Q: The target is an SprT family zinc-dependent metalloprotease from Actinomycetes, possibly just one domain of it: MNLSDAHALATHLVRHHGLTGWSVGWDNARRRAGLCRHQNRMISLSRHLVALYDAEQVREVVLHEIAHALVGPAHQHDAVWRATARRIGCTGRREIPPDAPRPPAPWVGRCPRGHEFERFRRPPGPASCSACSARFDQRFLIEWHRRGVGGTT
The starting binder is a nanobody, numbered sequentially along its chain: QVQLVETGGGLVQTGGSLRLSCKASGRTSIIFAMGWFRQAPGKERDFVAKIDLYIGEATYADSVKGRFTISRDNASNMVYLLMNNLKPEDTAVYYCAAMRLSRLDGTRAEDFDYWGQGTQVTVSS

In silico complex, binder last:
């Protein structure tokens, strides 16, 4: 979703649910889409994950954080939080579904047989393809490179 | 940026019913409400109904309140107008329209940014 459209959607939902003095902001998280900052009265959204989401996925994330704002910081994902989330039209799930869009991993690896791998961190040392051999085998060493070398994707 | 296509118009007798459909396509994330206007020959476009796409609140013109129902299906990007107890004065070209967030409280034609081509509804005596 375009980030300015997502900010407009989030602001609309925050206003509708009566969160006076609350704002919508951005962060650089890559593994969580939203955060409720009670001290700052701010719903913070991942610019990376929201850029990959559709409008219904953004709505789900925002309502999840609105439910936290409505019930207060003493409630994680307990029965009070779940009841509030359902009332405002959130699914009440704690986590984004496994099939949800995610940012591509920065590190891409390929074995000599063409099997592909992804990692979020630079690999710490030599790794071999688990698809070619269940044990470490130097014949199937994975060659790693950083995604985006050459400027596209 | 946004395309709107109406279907479901036609000829119906007084007291009859029709359901109009509008499909939104393109960059639909920029629209926050969809609705219907109607235009009889030689008249201005009159507001009929609108629905907020994310909250689901509906607004109706007084002339159709209790007879018309607007609904949405976000999964298909569809908005529907169920028209019951139709009268000859309901005869018009019906236009689907969509609006951005900055105009969301408006019900005037100038508050709507995107328009369909219209579908004819004719109510016979």
Where do they meet?

A: On a mostly helical patch of the target, formed by Asp5, Ala8, Leu9, His12, Leu13, His16, Ala55 and Arg59, plus Met1 in a loop. All structures here, and all verdicts on whether binding rises, falls or holds, are computed rather than measured.

From the binder's CDR1, Arg27 forms a salt bridge with Asp5, Ser29 hydrogen-bonds to Asp5 and touches Met1, and Phe32 covers Ala8, Leu9 and His12. From CDR2, Asp52 hydrogen-bonds to His12, Ile55 lies against His12 and His16, and Tyr54 rests on Leu9 and Ala55, with a backbone hydrogen bond to Arg59. Leu101 in CDR3 meets Ala8 and His12, and framework Asn74 hydrogen-bonds to the target's Glu56. This is our working design.

Q: With S29G/I55V/S102G in the binder, would you call it stronger or weaker?

A: Weaker, by prediction. Glycine cannot make Ser29's side-chain hydrogen bond to the target's Asp5, and valine offers His12 and His16 less surface than isoleucine. Ser102, in CDR3, has no steady contact to lose. No reliable pose emerges, so these explanations are inferences.

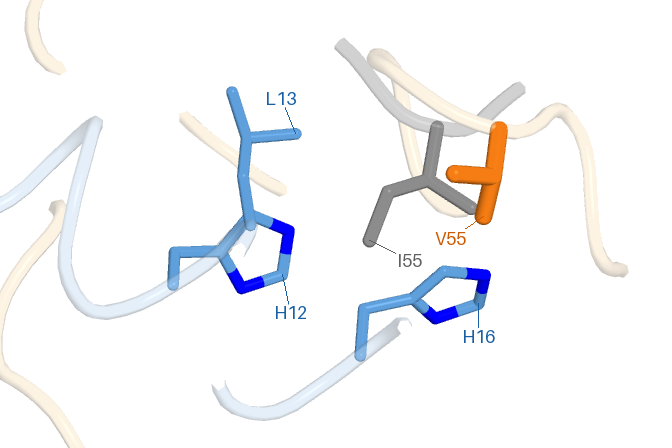
I55V beside the target's His12, Leu13 and His16, with the old side chain gray, the new one orange and target residues blue. Each close-up shows one of several predicted models, with close polar atoms joined by dashes; the discussion ignores those that don't recur across predictions.

Q: Does I55V/F112Y make it bind better?

A: No, it is predicted to bind worse. The binder's position 55 again shrinks beside the target's histidines, while Phe112, a CDR3 residue with no steady target contact, gains a hydroxyl. The placement is uncertain, and neither mutation can be singled out.

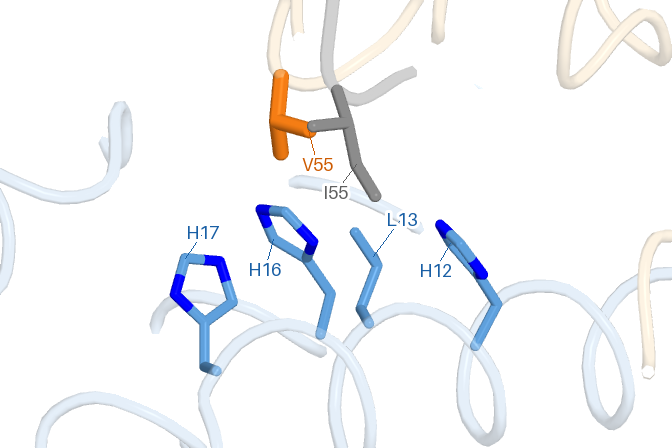
I55V with the target's His12, Leu13, His16 and His17.

Q: Briefly: F32L/I55V and binding?

A: Little predicted effect. Leu32 keeps only the target's His12 from Phe32's contacts, and Val55 keeps only His16. The binder's Leu101 shifts from His12 to Leu9, perhaps compensating, and Ser29 loses its hydrogen bond to Asp5. The working design stays as it is.

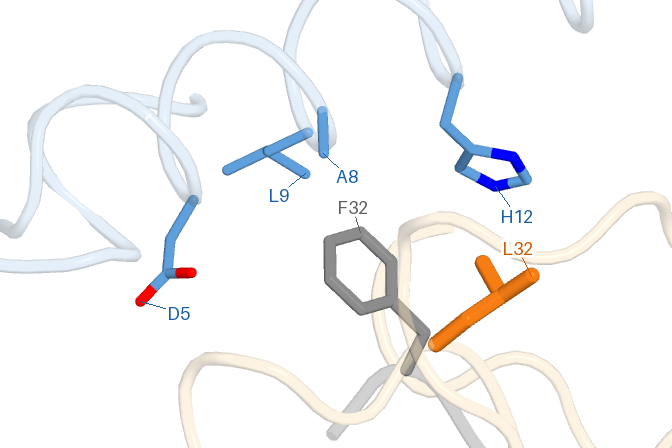
F32L with the target's Asp5, Ala8, Leu9 and His12.

Q: Could S29G/S102G give a tighter hold?

A: No, the predicted hold is far looser, with no dependable pose. The binder gives up the serine that touches the target's Met1 and Asp5, and glycines in both CDR1 and CDR3 may make those loops costlier to order.

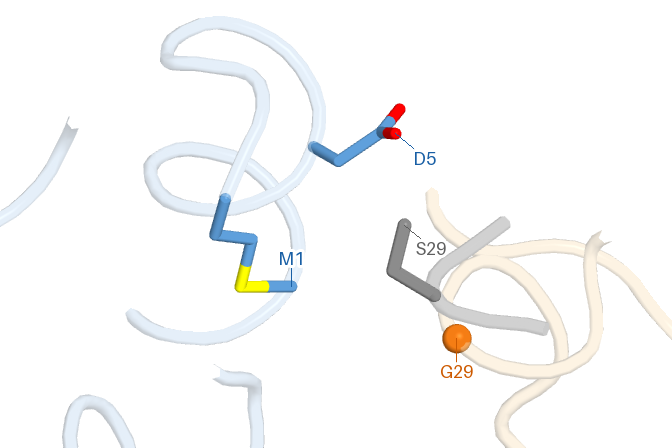
S29G with the target's Met1 and Asp5.

Q: Does F32V/D52T/Y54Q compromise binding relative to the working design?

A: Yes, severely, in the prediction, and the binder cannot be placed with confidence. It loses both aromatic rings over the target's Leu9 and the carboxylate that bonds to His12. Small valine and polar glutamine probably cover that hydrophobic patch poorly.

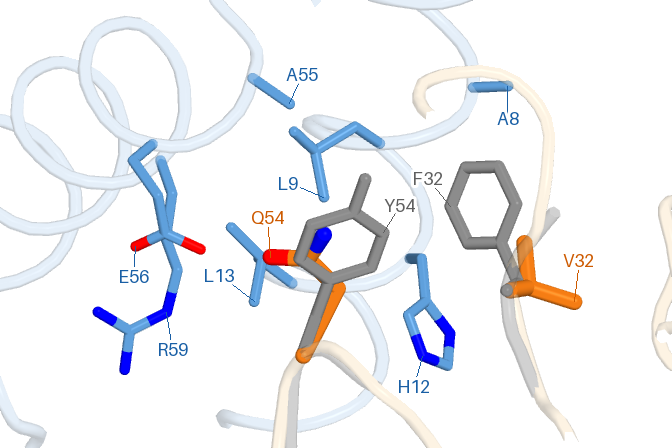
Y54Q and F32V, overlaid on the working design's pose, with the target's Ala8, Leu9, His12, Leu13, Ala55, Glu56 and Arg59.

Q: Would M34I/I55V make a stronger or weaker binder?

A: A weaker one is predicted, with no trustworthy pose. The binder's Met34, in CDR1, has no steady target contact, so any effect of a branched residue there is probably indirect. Valine again trims the side chain facing the target's His12 and His16.

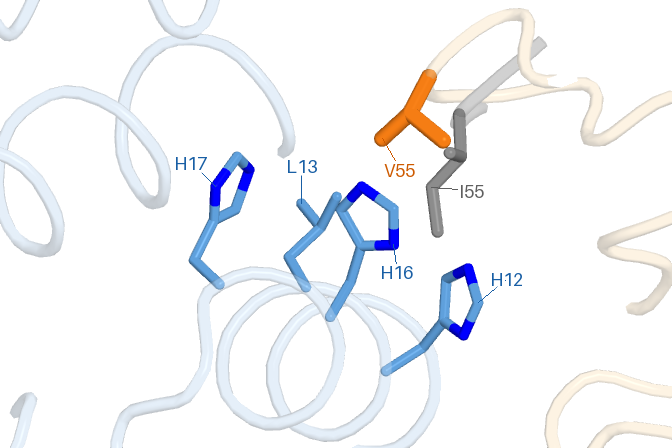
I55V near the target's His12, Leu13, His16 and His17.

Q: Does F32L/S102G make it bind better?

A: Yes, predicted binding goes up. Leu32 contacts only the target's His12, and Gly102 grazes Ala8. Elsewhere, the binder's Tyr54 settles against Arg59, Ile55 reaches Leu13, and Leu101 moves from His12 to Asp5, while Ser29 loses its hydrogen bond. The smaller residues may together let the loops seat differently. This becomes the working design.

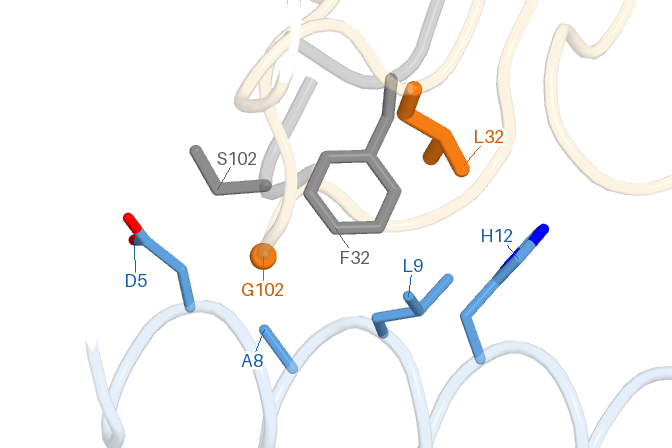
F32L and S102G with the target's Asp5, Ala8, Leu9 and His12.

Q: What does adding S29G/I55V do to binding?

A: It improves it, by prediction, and both mutations are carried forward. Ser29 now only brushes the target's Met1 and Ala55, as does glycine, so there is no hydrogen bond left to sacrifice. Val55 keeps His16 but gives up His12 and Leu13, so the contacts don't explain the gain. Background matters: this design differs from the weaker S29G/I55V/S102G only by having Leu32.

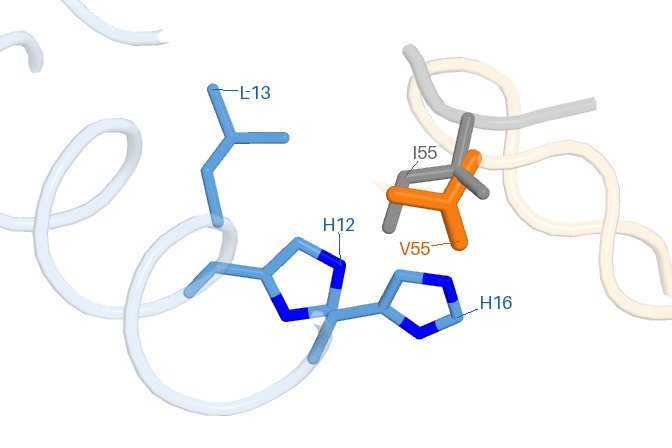
I55V against the target's His12, Leu13 and His16.

Q: Could A58T/M99I/L104P tighten the hold?

A: Yes, the modelled hold is tighter. None of these binder positions, 58 in CDR2 or 99 and 104 in CDR3, steadily touches the target before or after. The binder's Glu57, however, comes to rest against the target's His16, while Leu101 leaves Asp5. Branched side chains and proline restrict the backbone and may help shape the loops. All three join the working design.

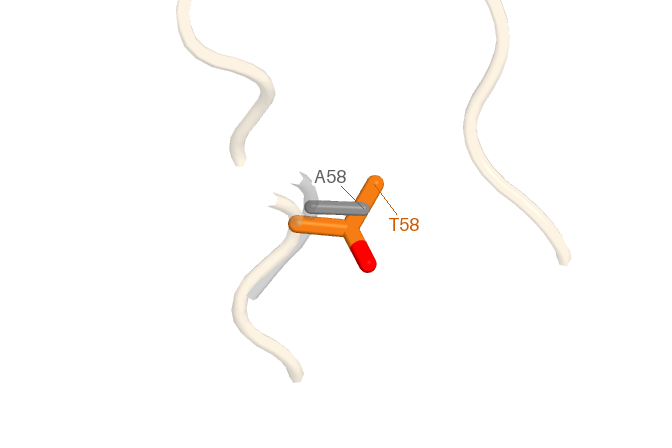
A58T, with no target residue close enough to be drawn.

Q: Does G29I/V55H compromise binding?

A: Yes, heavily, according to the prediction, which finds no convincing pose. Isoleucine adds bulk where the binder's Gly29 skims the target's Met1 and Ala55, and histidine puts a polar ring where Val55 meets His16. Either could crowd the interface.

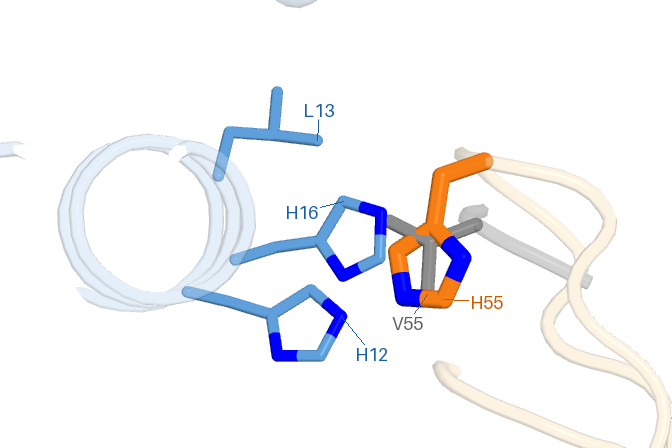
V55H with the target's His12, Leu13 and His16.

Q: Stronger or weaker with R27D/D52N?

A: Predicted weaker. The binder's Asn52 preserves the hydrogen bond to the target's His12, but Asp27 loses the salt bridge to Asp5 and finds no other partner. Reversing the charge beside an acidic residue is the likelier cause, although the mutations aren't separated.

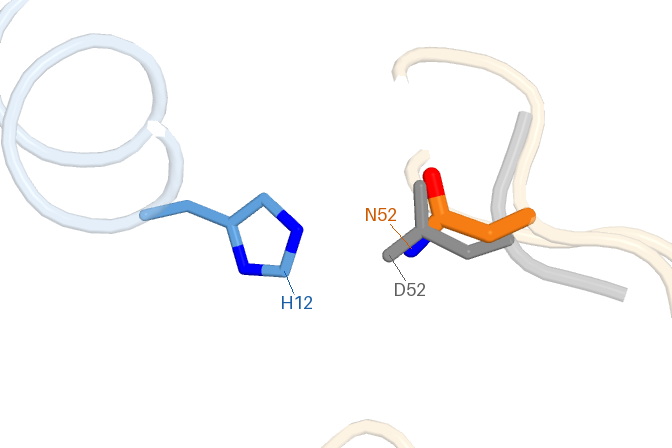
D52N with the target's His12.

Q: Does I30L/G102A improve binding?

A: No, it is computed to bind far worse. In CDR1, Leu30 presses against the target's Asp5, which Ile30 only grazes, and the binder's Arg27 loses its salt bridge there. Ala102 brushes Ala8 as glycine does, and Tyr54 regains its backbone hydrogen bond to Arg59. Trading a charged partner for a hydrophobic one at Asp5 may outweigh that bond.

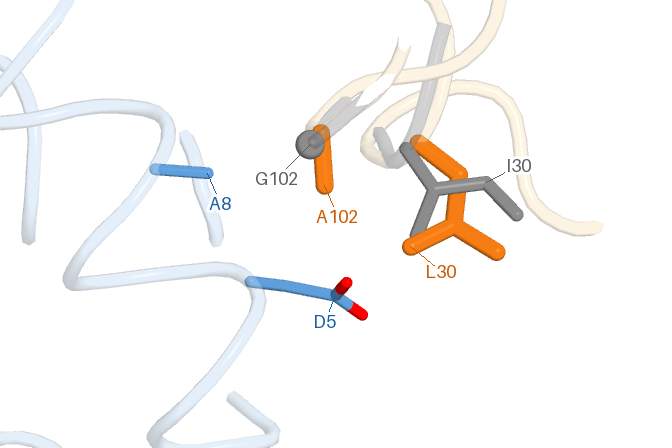
I30L and G102A with the target's Asp5 and Ala8.

Q: Briefly: G29W/Y54V/V55S and binding?

A: Greatly impaired in the prediction, with no settled pose. Tryptophan brings a large ring to the binder's position 29, near the target's Met1, while valine and serine shrink the CDR2 side chains covering Leu9 and His16. Crowding and lost packing are both plausible.

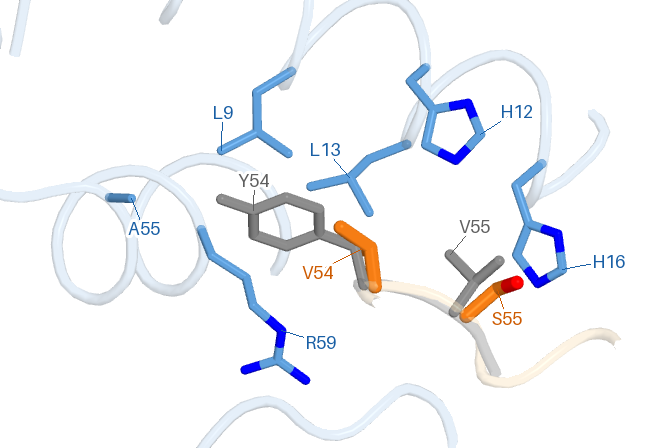
Y54V and V55S, overlaid on the working design's pose, with the target's Leu9, His12, Leu13, His16, Ala55 and Arg59.

Q: Could G29A/D52N/G102S give a tighter hold?

A: No, a much looser one is predicted. Locally little changes: Ala29 still skims the target's Met1 and Ala55, Asn52 still bonds to His12, and Ser102 drifts off Ala8. But the binder's Glu57 leaves His16, and Arg100 in CDR3 loses the salt bridge it makes with Asp5 in the working design. Tyr54's backbone bond to Arg59 and Leu101's contact with Asp5 return, apparently without compensating. The glycines may permit loop shapes that sustain the lost contacts.

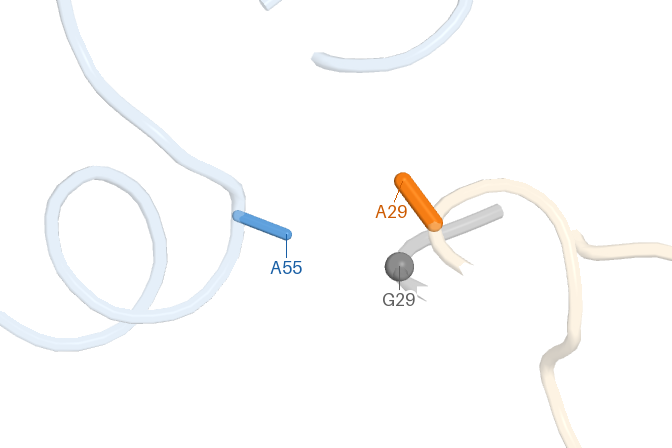
G29A with the target's Ala55.

Q: Does I30F/Y54A compromise binding?

A: Yes, predicted binding drops steeply, and the placement is unreliable. Alanine removes the binder's ring from the target's Leu9, while phenylalanine adds hydrophobic bulk near charged Asp5. Either could be responsible.

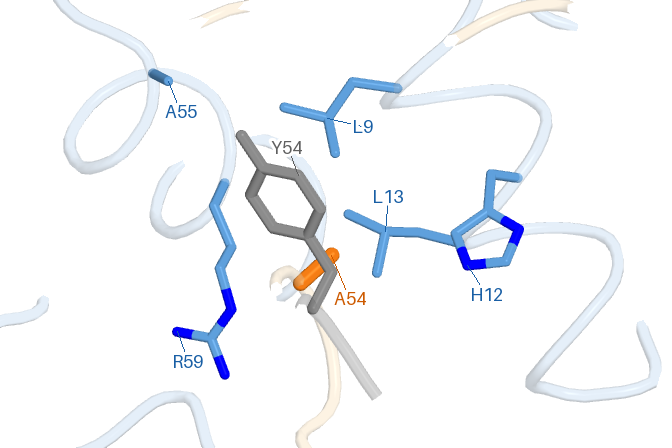
Y54A with the target's Leu9, His12, Leu13, Ala55 and Arg59.

Q: Would Y54D/E57D leave a stronger or weaker binder?

A: Far weaker, as modelled, with no credible pose. Aspartate at the binder's position 54 puts a charge where tyrosine covers the target's hydrophobic Leu9. Asp57 keeps glutamate's charge but is shorter and may not reach His16.

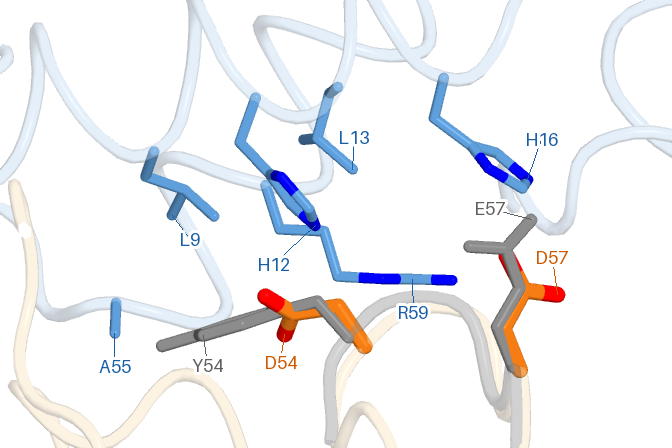
Y54D and E57D, overlaid on the working design's pose, with the target's Leu9, His12, Leu13, His16, Ala55 and Arg59.

Q: Does R27K/V55L/G102N make it bind better?

A: No, it is predicted to bind far worse, and its pose is unresolved. Lysine stays positive but lacks arginine's forked group for pairing with the target's Asp5. Leucine changes the shape facing His16, and asparagine adds a side chain near Ala8. Their separate effects are unknown.

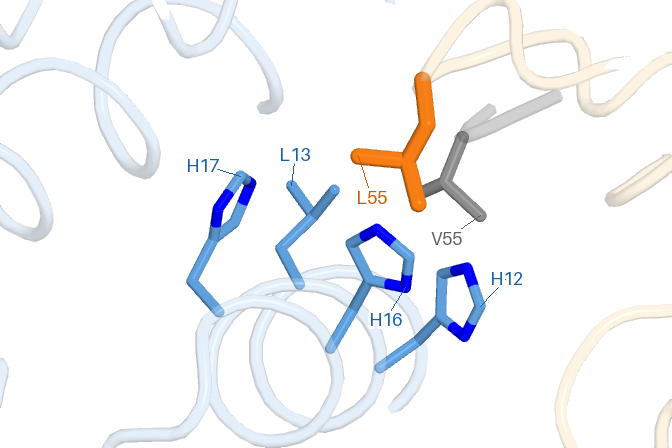
V55L with the target's His12, Leu13, His16 and His17.

Q: Which design is best overall?

A: The one carrying S29G/F32L/I55V/A58T/M99I/S102G/L104P. It is predicted to bind far better than the start, with moderate confidence in its interface.
Its sequence is: QVQLVETGGGLVQTGGSLRLSCKASGRTGIILAMGWFRQAPGKERDFVAKIDLYVGETTYADSVKGRFTISRDNASNMVYLLMNNLKPEDTAVYYCAAIRLGRPDGTRAEDFDYWGQGTQVTVSS

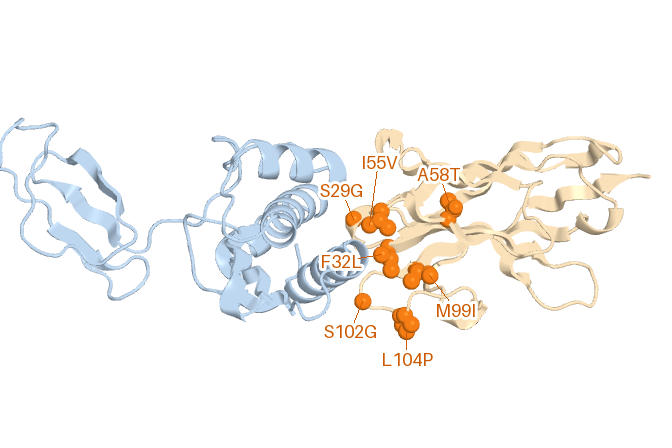
The final complex, with the target pale blue, the binder pale orange and side chains that differ from the start as orange spheres.

Q: So what does this target want from a binder?

A: The predictions favor matching the chemistry along one helical face. The target's Asp5 takes positive partners, the binder's Arg27 and Arg100. Its Leu9 takes hydrophobic cover from Tyr54 and Leu101. His12 takes a hydrogen bond from Asp52 and packing from Leu32, and His16 sits against Val55 and Glu57.

Around those contacts, they favor glycine at binder positions 29 and 102 when Leu32 is present, and Thr58, Ile99 and Pro104 as a group. They disfavor a negative charge at 27, larger residues at 29 or 102 once the glycines are in place, and leucine or phenylalanine at 30. Every design that replaces Tyr54, or swaps Val55 for histidine, serine or leucine, is predicted to bind far worse. Because these mutations come in combinations, each preference is an inference, and a mutation that disappoints in one background can belong to a better design in another.